The target was a bacterial MbtH domain-containing protein.

Target sequence: MSWGDETTVFDVVINHEEQYSIWPSYKPIPEGWRAVGRQGPKAECLAYIDEVWTDMRPLSLRRAMEAREAGGDAPAAQ

Starting nanobody, numbered sequentially along the chain: DVQLQESGGGLVQAGGSLRLSCAASGSILSFILLGWWRQAPGKEREFVARINILGSSRLADSVKGRFTISIDSAENTLALQMNRLKPEDTAVYYCFASHLDTYWGQGTQVTVSS

All structures and binding effects here were computed, and none was measured.

The short version for H99F plus T102I, both in CDR3: better predicted binding. H99 had rested against target W3 and hydrogen-bonded to S21, whereas F99 lay against target W23. I102 packed on target W53, which threonine had only grazed. Greasier side chains plausibly suited these tryptophans, and the pair became the current lead.

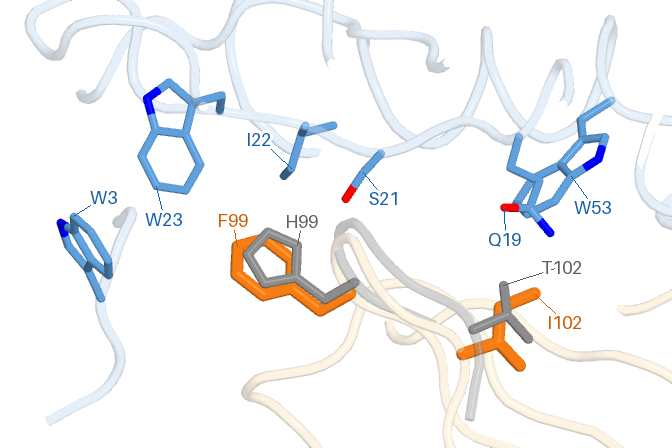
H99F and T102I near target W3, S21, W23 and W53, with old side chains gray, new ones orange and the target blue. These views use one predicted model apiece and draw its polar contacts as dashes; the text goes by what most predictions agree on, which may be fewer bonds.

Basically, L33I with I102K pushed predicted binding downward. In CDR1, L33 had touched target W53 and M56, but isoleucine kept only W53. K102 gave up its own W53 packing and merely brushed target Q19 and M56. Thinner coverage of this hydrophobic patch may have been the cost.

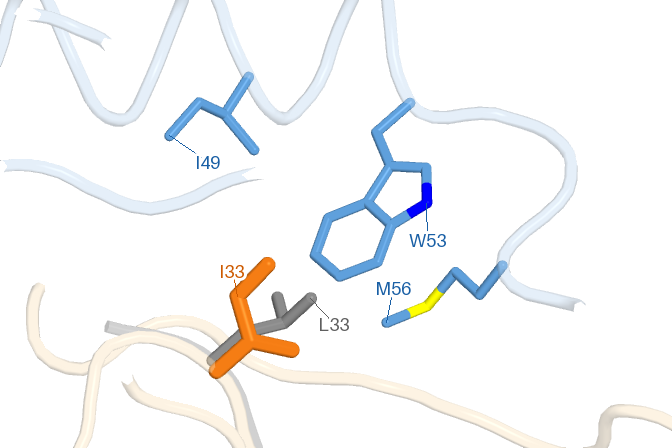
L33I beside target I49, W53 and M56.

L33F, I53V and S56N made a poorer predicted binder than the current lead. F33 reached target L46 and I49 and kept W53, while framework W37 and F47 took over M56. In CDR2, the shorter V53 loosened its hold on target L46, and N56 lacked serine's hydrogen bond to target D50. Those losses may have outweighed the new packing.

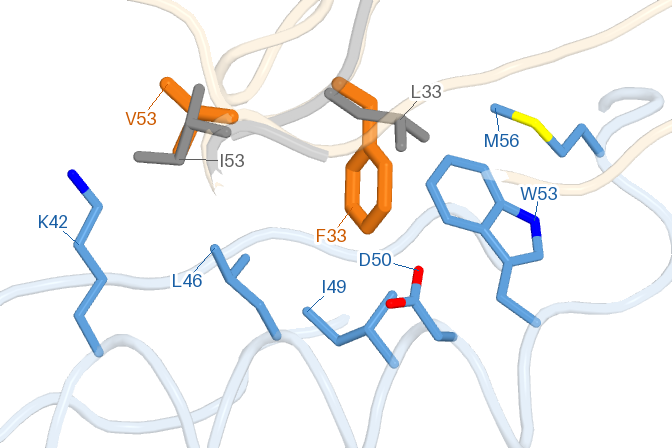
L33F and I53V with target L46, I49, W53 and M56.

Predicted affinity for the I32A, I102M candidate went down sharply. I32 in CDR1 had nestled against target S21, I22 and L46, a surface alanine could hardly reach, and M102 let go of target W53. New contacts elsewhere, including a salt bridge from binder R58 to target D50, apparently could not replace that hydrophobic packing.

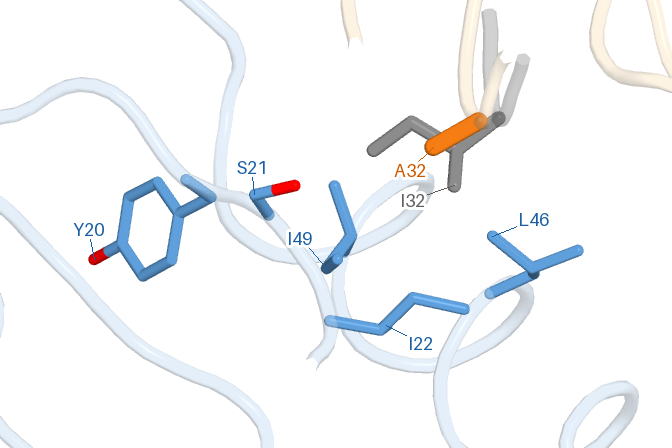
I32A among target S21, I22 and L46.

The consequence of R50G and L54H, both in CDR2, was much weaker modelled binding. R50 had hydrogen-bonded to the backbone of target D50 and W53, which glycine has no side chain to reach. L54 had covered target A43 and L46. The nanobody docked differently, with H54 making a backbone hydrogen bond to target K42, so the original arrangement probably depended on one or both residues.

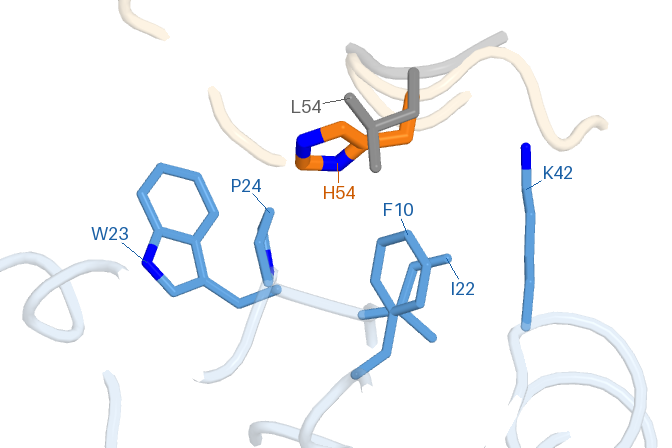
L54H near target I22, W23 and K42, with the old binder laid onto the new pose.

The short version for I32F, R50H and L100Y: far worse predicted binding. No reliable pose emerged, leaving only the old contacts to reason from. The candidate enlarged I32, shortened R50's reach to the target backbone, and put a bulky ring where CDR3's L100 had fitted against target W23 and W33. Any of these could have been responsible.

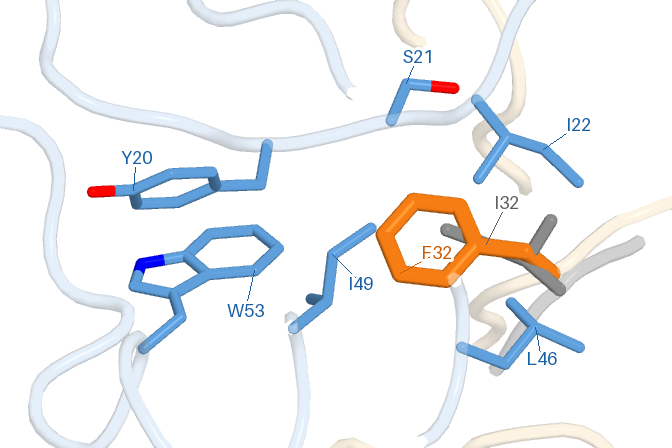
I32F beside target S21, I22 and L46.

Basically, R50K, S56D and I102N drove predicted binding far downward, with no trustworthy pose. Lysine kept the charge but lacked arginine's broad hydrogen-bonding head. Aspartate put a negative charge where S56 had bonded to target D50, inviting repulsion, and asparagine replaced a hydrophobic partner of target W53.

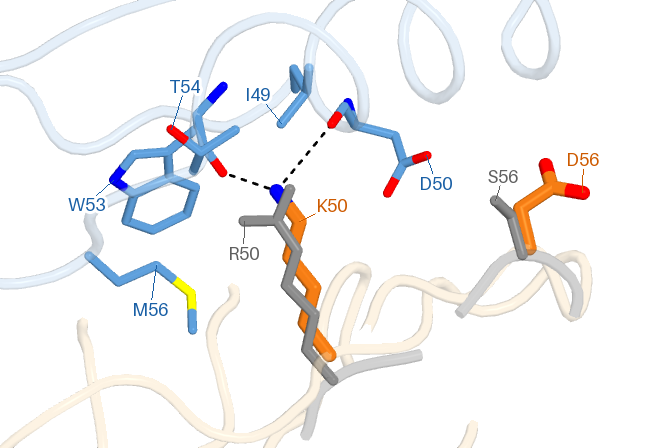
R50K and S56D around target D50, W53 and M56.

I32W and F99S gave a weaker predicted binder than the current lead. W32 kept isoleucine's partners, spread onto target W3, Y20, I49 and W53, and hydrogen-bonded to target S21. S99 exchanged target W23 for W3 and a backbone bond to S21. However, binder L33 lost target W53 and M56, and L100 lost its backbone bond to target S21. The big ring seemed to gain contacts at its neighbours' expense.

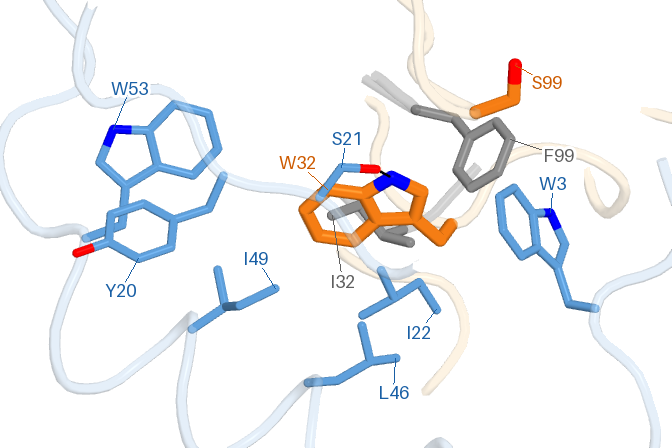
I32W and F99S with target W3, Y20, S21, L46 and W53.

Predicted affinity for L33I, F96M and I102K together went up, making this the current lead. Since L33I and I102K had lost without it, CDR3's F96M made the difference in this combination. Methionine touched target M56 less than phenylalanine had, but I33 now held both target W53 and M56, binder W37 reached M56, and K102 hydrogen-bonded to that residue's backbone. Replacing a rigid ring with a flexible chain probably let the neighbours settle in.

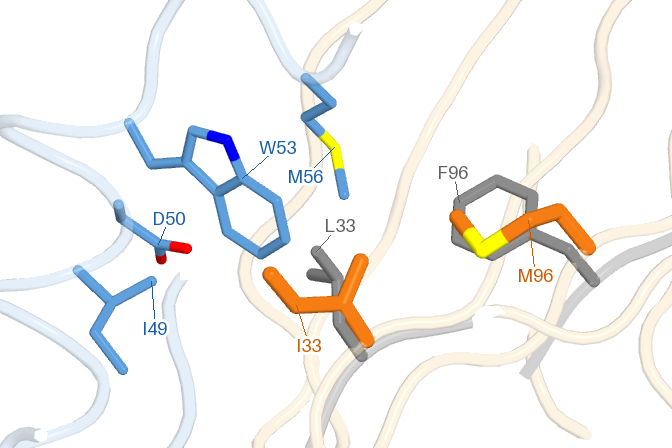
L33I and F96M near target W53 and M56.

The consequence of R50H with D101E was greatly weakened binding in the model. H50 still touched target M56 but lost arginine's bonds to the backbone of target D50 and W53. Binder N52 also let go of target D50, and binder E44 of target M65. D101 in CDR3 had only skimmed target W33, and glutamate made no lasting contact, so the arginine looked like the larger loss.

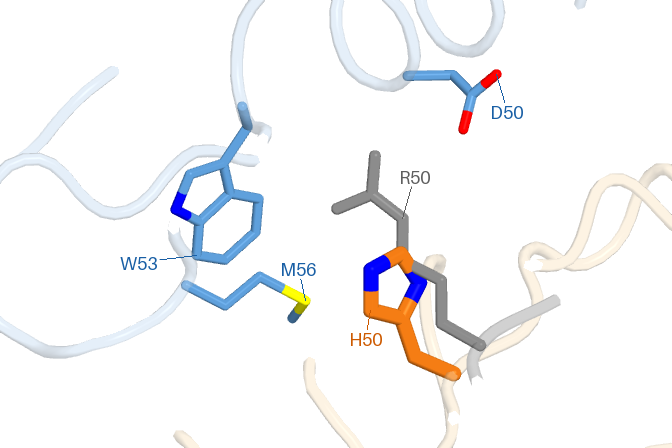
R50H beside target D50, W53 and M56.

The short version for I53T and F99Y: essentially no predicted change, so the current lead stayed. T53 gave up most of isoleucine's contact with target L46. Y99 moved from target W23 to I22, packing there and hydrogen-bonding to its backbone. The effects may have cancelled, or both may have been small.

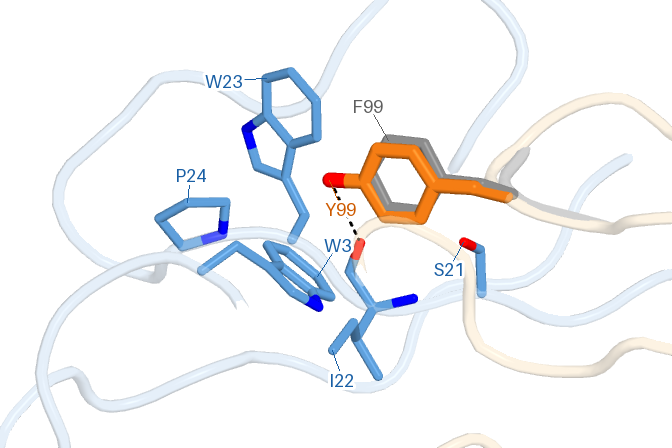
F99Y with target S21, I22 and W23.

Basically, R58N, D101L and K102N sent predicted binding steeply downward. R58 in CDR2 and D101 had been marginal contacts, to target D50 and W33 respectively, and their replacements held nothing steadily. The shorter N102 lost lysine's bond to the backbone of target M56, the clearest local explanation. Fresh binder contacts with target M1 and W3 did not compensate.

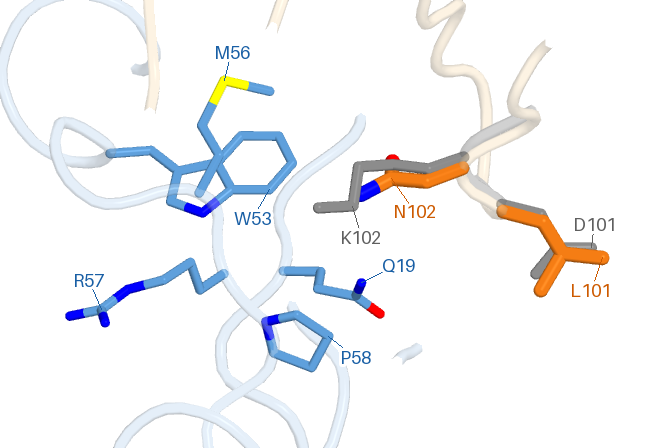
K102N and D101L near target Q19, W53 and M56.

S98A and L100P, both in CDR3, made a far poorer predicted binder than the current lead, and it could not be placed with confidence. S98 had only grazed target Y20 and W53. L100 had packed on target W23 and W33 and made a backbone hydrogen bond to S21. Proline lacks a backbone NH and restricts the loop, so it was the likelier culprit.

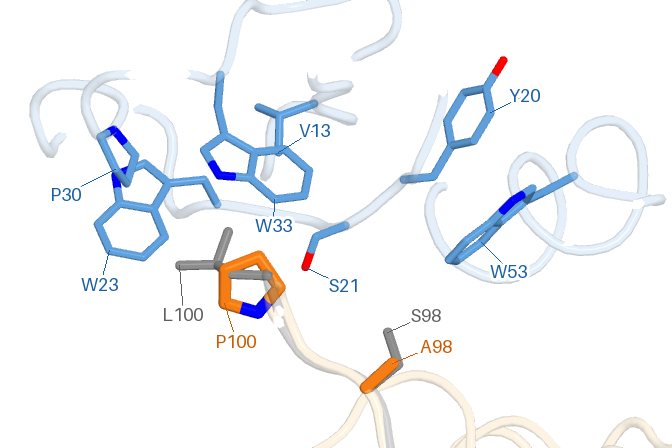
L100P and S98A laid onto the earlier pose, near target S21, W23, W33 and W53.

Predicted affinity for N52K, L54F and R58G dropped heavily, and the pose was uncertain. N52 had hydrogen-bonded to target D50, L54 had sat on the target helix at A43 and L46, and R58 had hardly touched D50. Lysine might seem a natural partner for aspartate, but it and phenylalanine may have been too large here, while glycine could have loosened CDR2.

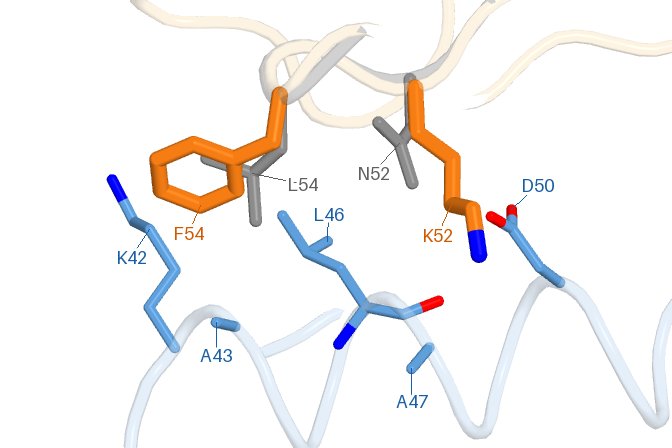
N52K and L54F laid onto the earlier pose, near target A43, L46 and D50.

The consequence of N52Y and F99V was much weaker predicted binding, again without a dependable pose. Tyrosine replaced the compact hydrogen-bonding partner of target D50, and valine removed the ring that had lain against target W23. Crowding at one site or lost packing at the other could explain it.

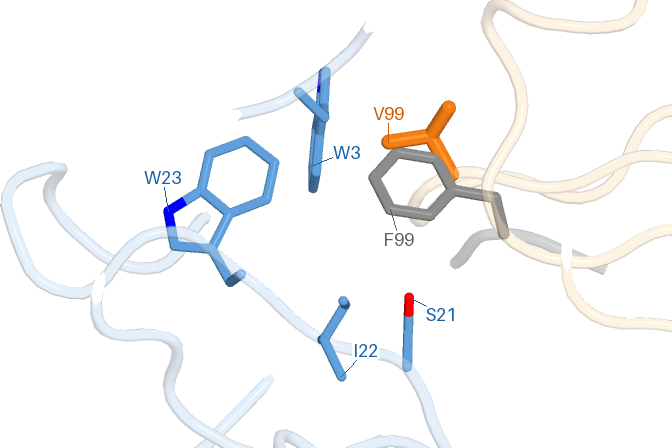
F99V with target W3, S21 and W23.

The short version for R58I and S98T: better predicted binding, and the pair entered the current lead. Both turned glancing contacts into packing, I58 against target D50 and T98, with its extra methyl, against target W53. Binder R50 swapped its bond to the backbone of target D50 for a salt bridge with the side chain, and K102 gained a hydrogen bond to target Q19. Removing a nearby positive charge may have helped R50 pair up.

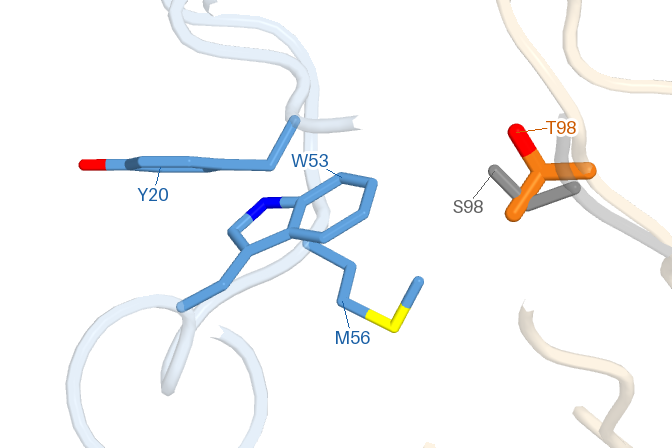
S98T beside target Y20, W53 and M56.

Basically, S30V, I58Y and T98F pushed predicted binding a long way downward. V30 in CDR1 lost serine's faint touch on target W3, and Y58 lost the packing on target D50. F98 kept target W53 and reached Q19, but K102's bond to Q19 disappeared, suggesting that the ring got in its way.

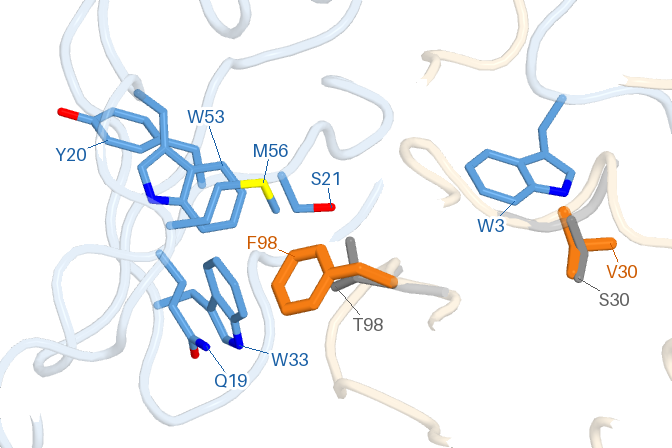
T98F and S30V near target W3, Q19 and W53.

S30G and S56F gave a far poorer predicted binder than the current lead, with no credible pose. S30 had scarcely met target W3, though glycine could have made CDR1 floppier. More suspect was trading S56's hydrogen bond to target D50 for a large nonpolar ring.

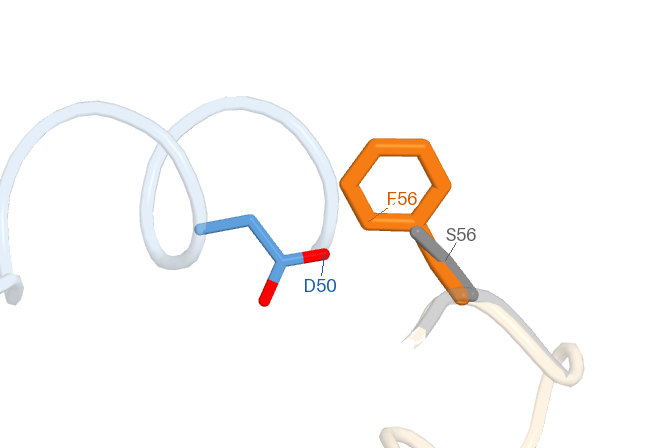
S56F beside target D50.

The best design overall was the R58I, S98T candidate. It differed from the start by L33I, R58I, F96M, S98T, H99F and T102K, and had a confidently modelled interface and far better predicted binding.

Final sequence: DVQLQESGGGLVQAGGSLRLSCAASGSILSFIILGWWRQAPGKEREFVARINILGSSILADSVKGRFTISIDSAENTLALQMNRLKPEDTAVYYCMATFLDKYWGQGTQVTVSS

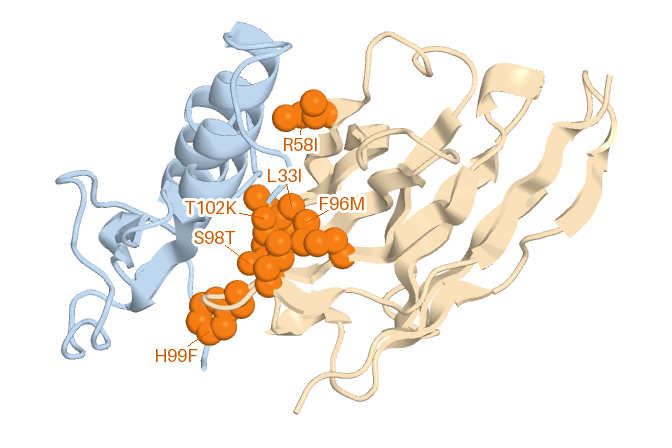
The final complex, with the target pale blue, the binder pale orange and the side chains that differ from the start as orange spheres.

The predictions favored medium-sized hydrophobic side chains over the target's nonpolar patches: binder I32 on target I22 and L46, L54 on A43 and L46, I33 and M96 around M56, and L100 on W23 and W33, with its backbone bonded to S21. Target W53 suited binder I33 and the compact T98. An aromatic at binder 99 did well near target W23 and I22.

On the polar side, they favored binder R50, N52 and S56 around target D50, with I58 packed alongside. Binder K102 reached target Q19 and the M56 backbone, but paid off only in company with M96. Framework W37 covered target M56, and E44 paired with target R68.

The things to avoid, inferred from combined substitutions, were replacing binder R50, shrinking or enlarging I32, putting bulk at 52, 54, 56 or 98, adding negative charge beside target D50, and placing proline at 100. Extra contacts tended not to help when established ones were lost along the way.